Fitting an antibody to a cytochrome c oxidase subunit

This site on a cytochrome c oxidase subunit from flowering plants poses a mixed chemical problem. Its helices set charged side chains beside aromatic ones, while a neighbouring loop exposes bare backbone. A binder has to cover the greasy parts without stranding the polar groups.

Target sequence: MDEIELKTAPVDFRFPTTNQSRHCFTRYIEFHRCVASKGEEAGECDKFAKYYRSLCPGEWVDKWNEQRESGTFAGPL

Starting antibody Fv: VH: EVQLVESGGGLVQPGGSLRLSCAASGFSVYEYYMHWVRQAPGKGLEWVASIDPELSLISYADSVKGRFTISADTSKNTAYLQMNSLRAEDTAVYYCARGPDFDKSDPGYSWSSFAYWGQGTLVTVSS VL: DIQMTQSPSSLSASVGDRVTITCRASQSSSYSLAWYQQKPGKAPKLLIYSASTLQSGVPSRFSGSRSGTDFTLTISSLQPEDFATYYCQQSVFGRFTFGQGTKVEIK

Folding the sequences together gives this model.
Amino acid sequence: MDEIELKTAPVDFRFPTTNQSRHCFTRYIEFHRCVASKGEEAGECDKFAKYYRSLCPGEWVDKWNEQRESGTFAGPL
Amino acid sequence: EVQLVESGGGLVQPGGSLRLSCAASGFSVYEYYMHWVRQAPGKGLEWVASIDPELSLISYADSVKGRFTISADTSKNTAYLQMNSLRAEDTAVYYCARGPDFDKSDPGYSWSSFAYWGQGTLVTVSS
Amino acid sequence: DIQMTQSPSSLSASVGDRVTITCRASQSSSYSLAWYQQKPGKAPKLLIYSASTLQSGVPSRFSGSRSGTDFTLTISSLQPEDFATYYCQQSVFGRFTFGQGTKVEIK
């Protein structure tokens, strides 16, 4: 079977719409709140990881990870 | 046109309760971060609480945690602040605020500032 | 825990003056900082967010900048409508902290 190149995403996931950007931010926060509560090994948090990874540009996630590590992330963690 | 109108302020005794309302028009409260910010007479601004109404992402200032509850009712397009166990130091004008419009930039900026404000409602906690 | 030290607490200036207000954060957080203007009896108005981005509809005489944990609001040529109290504000881990305010008065 030939590899199928994605022609376009229905909404460009690399450039989220207004609603997608808010959802991305909140799902990222939900994941990290879950991990803080349950631990990294808990399977319960995997669904939140899948959510934010499907919504968030990688560039934002990398920036937010750095911010959490330096104590400067804005969101409610 | 974005408008926020606070109501429900008044005089209440210490230990009492009060519910503030923030009626929104020109946007859906379901789609934006909503905030309460207060200002004691002659003093500076103090953040109180924030909510993402769709996803129930909520944050409180330490000074009100456990006593105040932020919520929203999308059918009435209204945010609320339920204030219990009120103290004299809770006396302030309470402002409702909305985050900025989202764009293609990092949503952390939209969380982090208060772009639209209501006129405020005065809460006085006094014997 | 973030603390914001805003200076000066007040200043007197004349129309046309260049005015500078400084906010120092106890932690480095450059893109979360905002500046607000408040006139007596009115709600605050957002001027600048992300330390240096001008809010829509705000005159270009307002500007913001950052150097480390020091943030600056500059009014390049003060106008009569700019006499007000100014607040900085930062957000870290879901908590929002305002500076104590700077009152800009007519000289």
């Amino acid at each position: 079977m030939d590899e199928i190149e994605l022609k376009t995403a229905p909404v460009d996931f690399r450039f989220p719409t207004t609603n997608q950007s808010r959802h991305c931010f909140t799902r990222y926060i939900e994941f990290h709140r879950c991990v803080a509560s349950k631990g990294e090994e808990a399977g319960e948090c995997d669904k939140f990881a899948k959510y934010y990874r499907s919504l968030c540009p990688g560039e934002w996630v990398d920036k937010w990870n750095e911010q959490r590590e330096s104590g400067t992330f804005a969101g409610p963690l | 046109e974005v408008q926020l109108v606070e109501s429900g302020g008044g005089l209440v005794q210490p230990g009492g309760s009060l519910r503030l309302s923030c009626a929104a028009s020109g946007f859906s409260v379901y789609e934006y971060y909503m905030h309460w910010v207060r200002q004691a007479p002659g003093k500076g601004l103090e953040w109180v609480a924030s909510i993402d109404p769709e996803l129930s992402l909520i944050s409180y200032a330490d000074s009100v945690k456990g006593r105040f509850t932020i919520s929203a009712d999308t059918s009435k397009n209204t945010a609320y602040l339920q204030m219990n166990s009120l103290r004299a130091e809770d006396t302030a004008v309470y402002y409702c605020a909305r985050g900025p419009d989202f764009d293609k930039s990092d949503p952390g900026y939209s969380w982090s500032s208060f772009a639209y404000w209501g006129q405020g409602t005065l809460v006085t906690v006094s014997s | 825990d973030i603390q914001m030290t805003q200076s000066p607490s007040s200043l007197s200036a004349s129309v046309g003056d260049r005015v500078t207000i400084t906010c120092r954060a106890s932690q480095s957080s450059s893109y979360s900082l905002a500046w607000y203007q408040q006139k007596p009896g009115k709600a605050p108005k957002l001027l600048i967010y992300s330390a240096s981005t001008l809010q829509s509809g705000v005159p270009s005489r307002f500007s913001g900048s950052r150097s480390g944990t020091d943030f600056t609001l500059t009014i390049s040529s003060l106008q009569p409508e700019d006499f007000a109290t100014y607040y900085c504000q930062q957000s870290v881990f879901g908590r929002f902290t305002f500076g104590q305010g700077t009152k800009v008065e007519i000289k």

All structures and binding outcomes here come from scoring predicted interfaces, not from experiments. Antibody residues are marked HC (heavy chain) or LC (light chain) and numbered sequentially along each chain; unmarked residues are the target's. Each mutant is built on, and compared with, the best design so far, called the template.

1. The first mutant combines HC Y33Q, in CDR-H1, with HC K104N, in CDR-H3. The tyrosine rests against R22, and the lysine grazes W60. Predicted affinity is lower. The glutamine hardly reaches R22, and hydrogen bonds to T26 and H23 disappear nearby, so the ring may help position its neighbours.

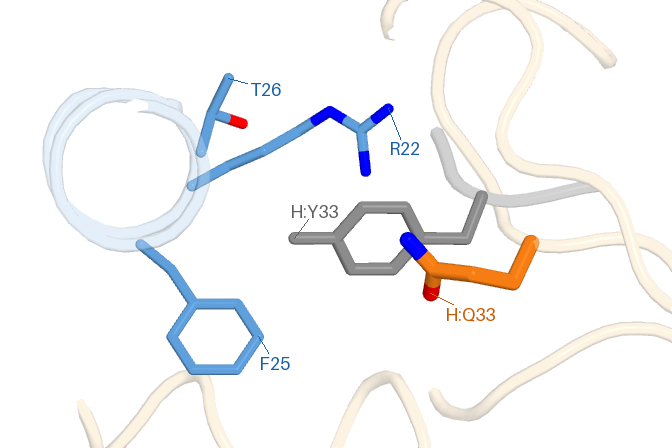
HC Y33Q near R22, F25 and T26, with the old side chain gray, the new one orange and target residues blue. In every panel, a dashed line is a polar contact in that particular model; the discussion ignores those that don't recur across predictions.

2. HC Y30L and HC G108S replace residues that only skim the target, the first at R22 and the second at F25 and A74. Predicted binding is essentially unchanged. The serine now meets F25, but a backbone bond from LC F93 to A74 is lost, perhaps offsetting it.

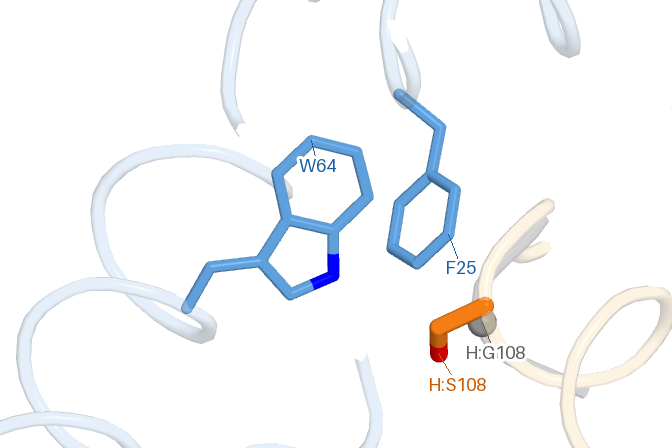
HC G108S beside F25 and W64.

3. Next come HC Y30T, HC F102Y and LC S91G. HC Y30 brushes R22, HC F102 lies against T18 and R22, and LC S91 hydrogen-bonds to the A74 backbone. The mutant scores far below the template. No reliable pose emerges, so contacts cannot explain the drop.

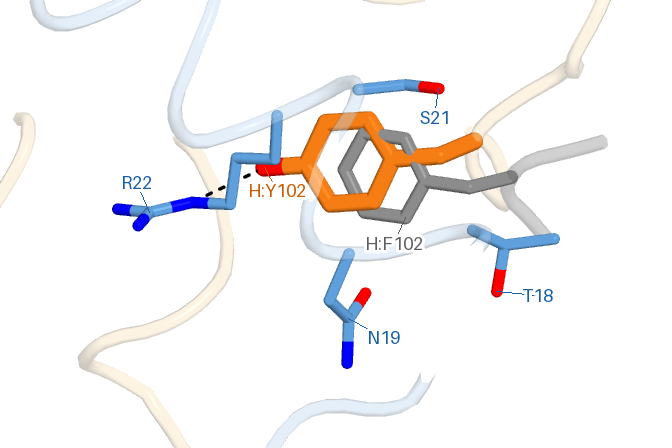
HC F102Y with T18, N19, S21 and R22.

4. HC Y33L swaps out the ring on R22, while LC G94S alters a CDR-L3 glycine bonded backbone to backbone with A74 and G75. The modelled interaction gets much weaker. The serine keeps those bonds and adds contact with P76, but the leucine has no stable partner. The T26 and H23 bonds vanish as in mutant 1, again suggesting a supporting role for the tyrosine.

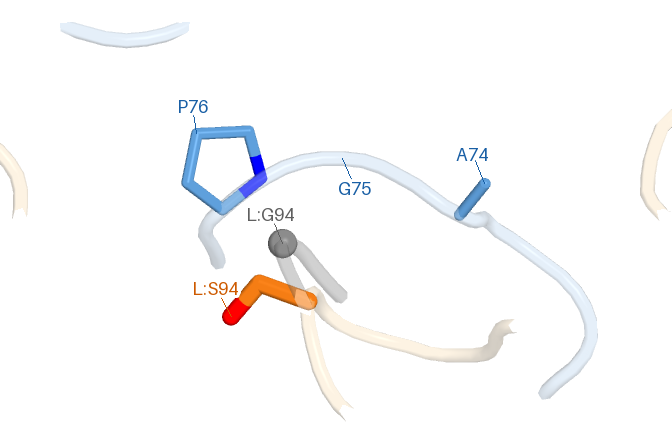
LC G94S alongside A74, G75 and P76.

5. HC D52Y replaces a CDR-H2 aspartate that forms a salt bridge with R22 and a hydrogen bond with T26. HC G108L enlarges the glycine near F25 and A74. Predicted affinity increases, and this mutant becomes the template. The tyrosine hydrogen-bonds to both R22 and T26, and the leucine nestles against F25, F73 and A74. HC E54 gains a salt bridge to R27, while HC Y33 shifts from R22 to P76. Filling a hydrophobic hollow while retaining polar partners plausibly helps, though neither substitution is tested alone.

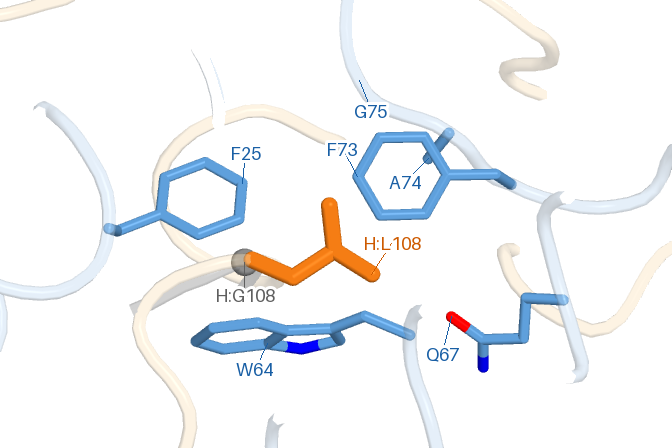
HC G108L among F25, W64, Q67, F73, A74 and G75.

6. HC E54Y, HC S105V and HC P107T arrive together. The glutamate pairs with R22 and R27, the serine skims S21 and W60, and the proline sits against S21, F25, W60 and W64. Predicted binding is far weaker, with no dependable pose. Losing the charge pairs or the rigid, well-surrounded proline could each be costly.

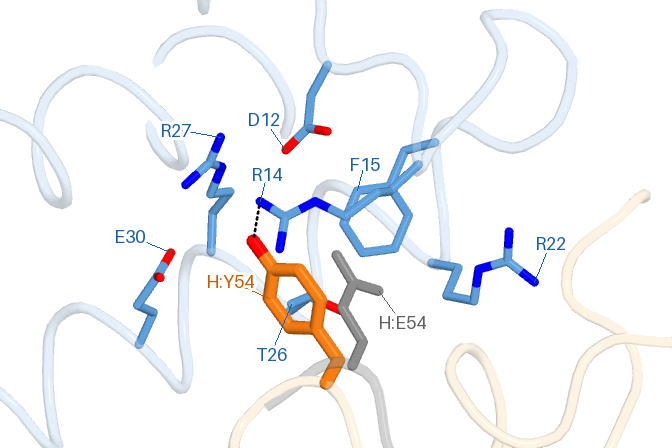
HC E54Y with surrounding target residues, including R22, T26 and R27.

7. This mutant carries HC Y30M, LC S32I and LC S91P. The tyrosine has no lasting contact, and both serines lie just within reach of A74. It scores below the template. The proline presses on A74, but HC E54 loses its R27 salt bridge, which may matter more.

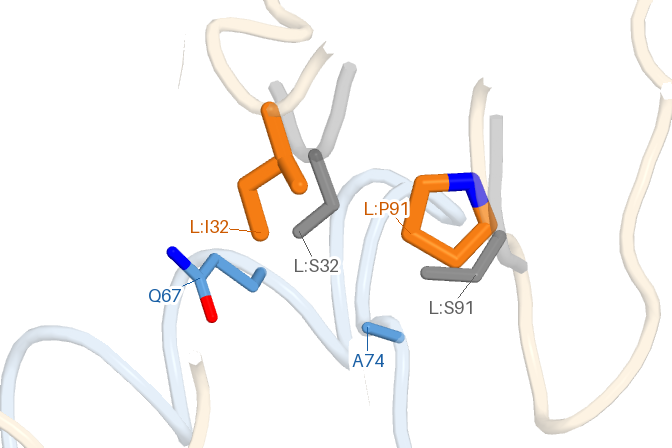
LC S91P and LC S32I near Q67 and A74.

8. HC Y33L is paired with HC L55E. Here the tyrosine touches P76, and the CDR-H2 leucine covers T26, I29 and E30. Predicted affinity decreases. HC L33 finds no steady partner, and the new glutamate bridges to R27 while HC E54 lets go of it. One ion pair apparently just replaces another, at the expense of contact with I29 and E30.

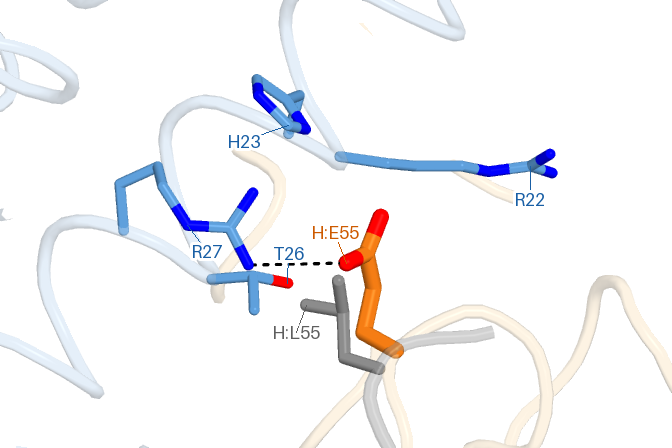
HC L55E near R22, H23, T26 and R27, with the old binder laid onto the new pose.

9. HC L57Q changes a leucine leaning on R33, and HC Y109D a tyrosine at the edge of K63. The mutant scores level with the template. The glutamine hydrogen-bonds to R33 and the P76 backbone, while the aspartate makes no consistent contact. New hydrogen bonds may merely repay the cost of shedding water.

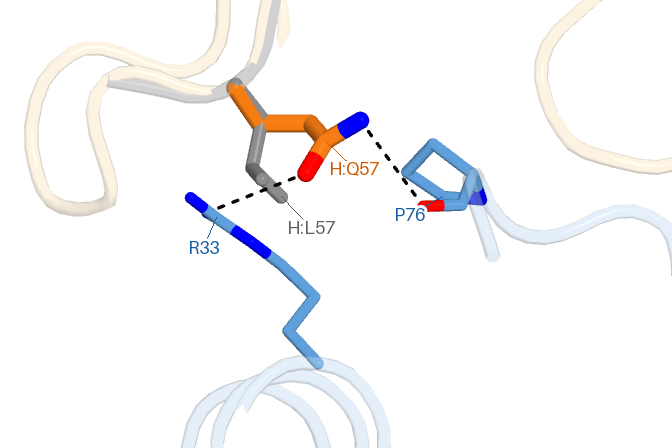
HC L57Q with R33 and P76, the old binder laid onto the new pose.

10. HC E31L, HC Y33F and HC L108E change the residues touching, respectively, R22, P76 and the patch of F25, F73 and A74. Predicted affinity is much lower. The first two positions keep their partners, but the new glutamate leaves the patch for a salt bridge with K63 and a hydrogen bond with Q67. The bonds from HC E54 to R27 and HC D106 to W64 also go. Uncovering the hydrophobic patch is a likely contributor.

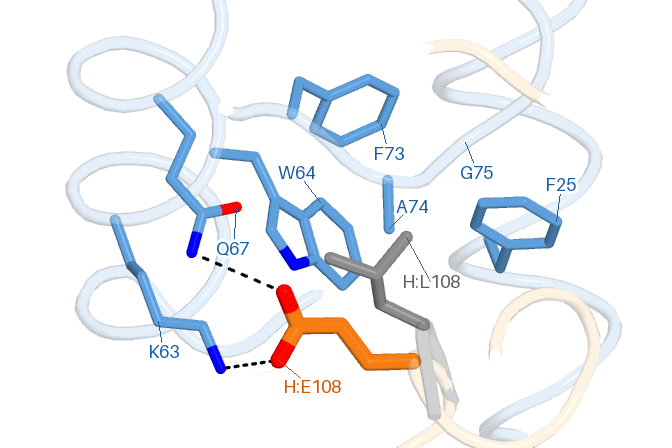
HC L108E amid target residues including F25, K63, Q67, F73 and A74.

11. HC F102H makes the ring on R22 more polar, and LC G94L adds bulk where the backbone bonds to A74 and G75. The modelled interaction gets far weaker. Without a trustworthy pose, crowding at the loop and poorer contact with R22 are only guesses.

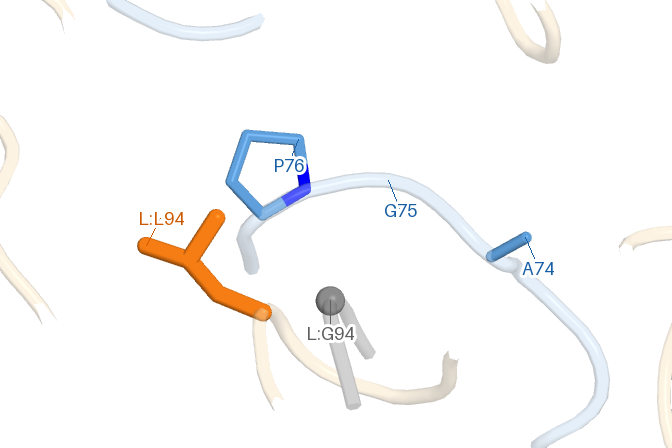
LC G94L next to A74, G75 and P76.

12. HC Y30L returns, now with HC S105L. The tyrosine has no regular partner, and the serine grazes S21 and W60. Predicted affinity holds about steady. Neither leucine makes substantial contact, suggesting that both positions are peripheral.

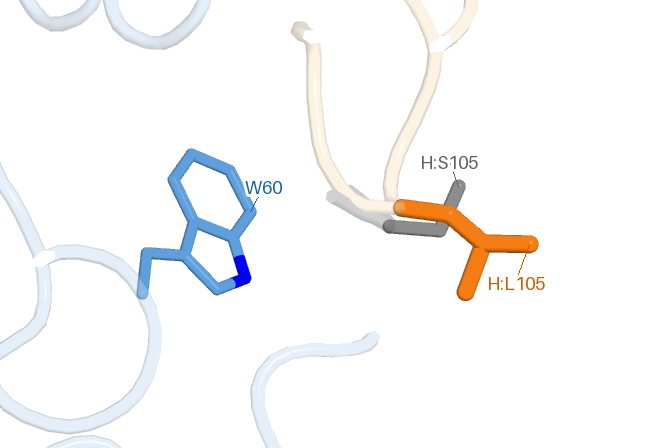
HC S105L near W60.

13. HC Y52I replaces the tyrosine bonded to R22 and T26, while LC Y31K and LC S32G alter CDR-L1 residues that brush Q67 and A74. The mutant scores well below the template. Isoleucine cannot make those hydrogen bonds and only grazes P76, and both light-chain positions lose touch. The missing bonds are the likeliest cause.

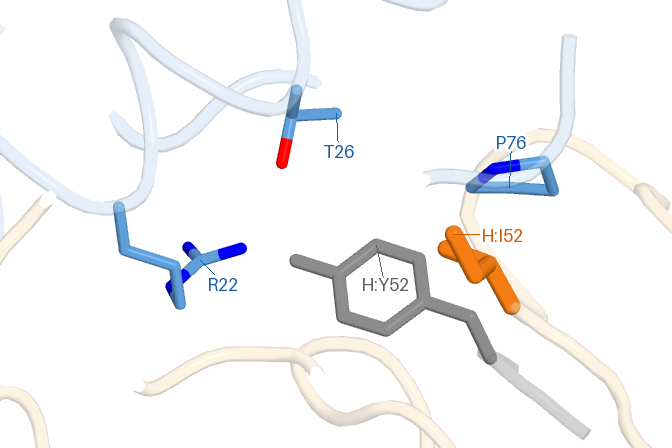
HC Y52I with R22, T26 and P76.

14. HC L55P and HC F102V shrink the leucine on T26, I29 and E30 and the phenylalanine on R22. Predicted binding is much weaker. The proline misses I29, the valine touches T18 instead of R22, and HC Y52 loses its R22 bond. Both helix contacts may need larger side chains.

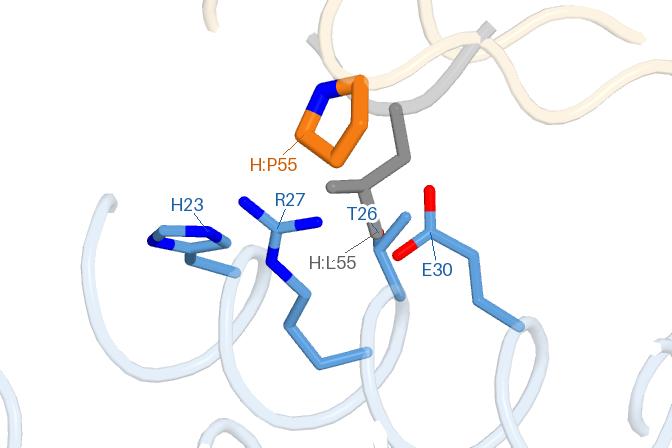
HC L55P near H23, T26, R27 and E30, with the old binder laid onto the new pose.

15. HC K104S and LC S91A trim residues that skim W60 and A74, respectively. LC F93G removes a ring lying against G71, F73 and L77, at a position whose backbone bonds to F73 and A74. Predicted affinity is higher, making this the new template. The glycine keeps both backbone bonds, so the ring appears dispensable. Smaller residues may let the loops settle more comfortably, but the contacts do not clearly explain the gain.

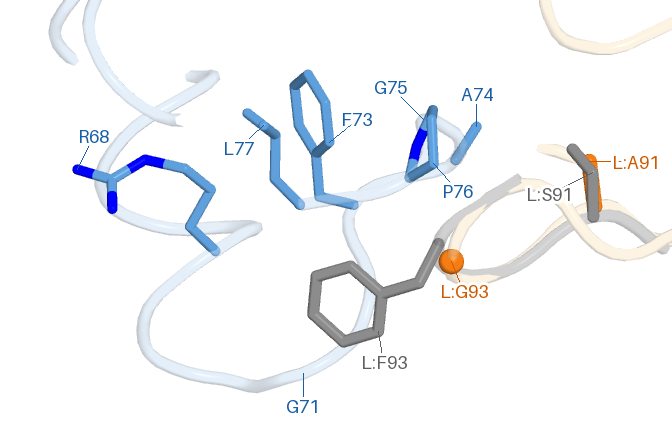
LC F93G and LC S91A beside R68 and target loop residues including G71, F73, A74 and L77.

16. HC E54W replaces the glutamate that pairs with R22 and R27 and now touches T26, and HC L57Q replaces the leucine on R33. Predicted affinity decreases sharply. Tryptophan lies against H23 and T26 but cannot form salt bridges, the glutamine touches P76, and HC Y52 loses its R22 bond. Since HC L57Q was tolerated in mutant 9, the lost charge is the main suspect.

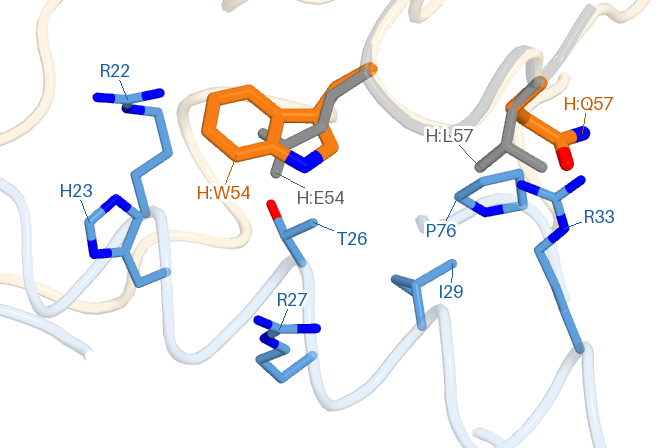
HC E54W and HC L57Q among target residues including R22, H23, T26, R27, R33 and P76.

Mutant 15 is the best design overall, carrying HC D52Y, HC K104S, HC G108L, LC S91A and LC F93G. Its predicted binding is far stronger than that of the starting antibody, and its modelled interface is moderately confident.

Final sequence: VH: EVQLVESGGGLVQPGGSLRLSCAASGFSVYEYYMHWVRQAPGKGLEWVASIYPELSLISYADSVKGRFTISADTSKNTAYLQMNSLRAEDTAVYYCARGPDFDSSDPLYSWSSFAYWGQGTLVTVSS VL: DIQMTQSPSSLSASVGDRVTITCRASQSSSYSLAWYQQKPGKAPKLLIYSASTLQSGVPSRFSGSRSGTDFTLTISSLQPEDFATYYCQQAVGGRFTFGQGTKVEIK

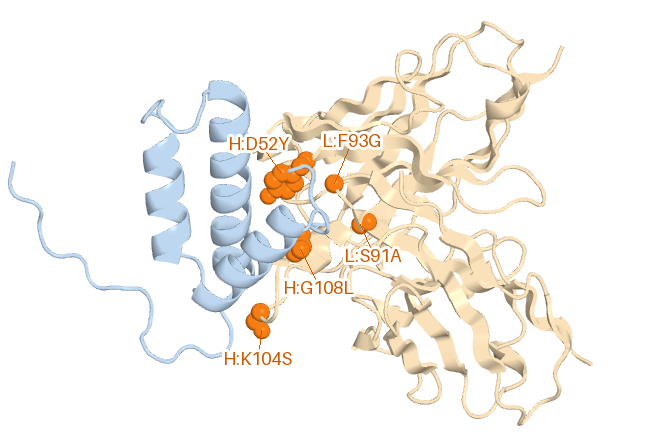
The final complex, with the target pale blue, the binder pale orange and side chains that differ from the start as orange spheres.

What does this target want? Along the helix bearing R22, the predictions favor an acid at HC 54 for R22 and R27, a hydrogen-bonding tyrosine at HC 52, leucine at HC 55 and phenylalanine at HC 102. Around F25 they favor hydrophobic cover from HC P107, HC L108 and HC W111, with HC D106 pairing with K63 at the rim. The target loop from F73 to G75 is held through backbone bonds, which glycines at LC 93 and LC 94 can supply.

The predictions argue against a charge at HC 55 or HC 108, an aromatic in place of HC E54, bulk at LC 94 and replacing HC Y33, while HC 30, HC 57 and HC 105 look more forgiving. Because every mutant combines substitutions, these preferences for individual positions remain inferences.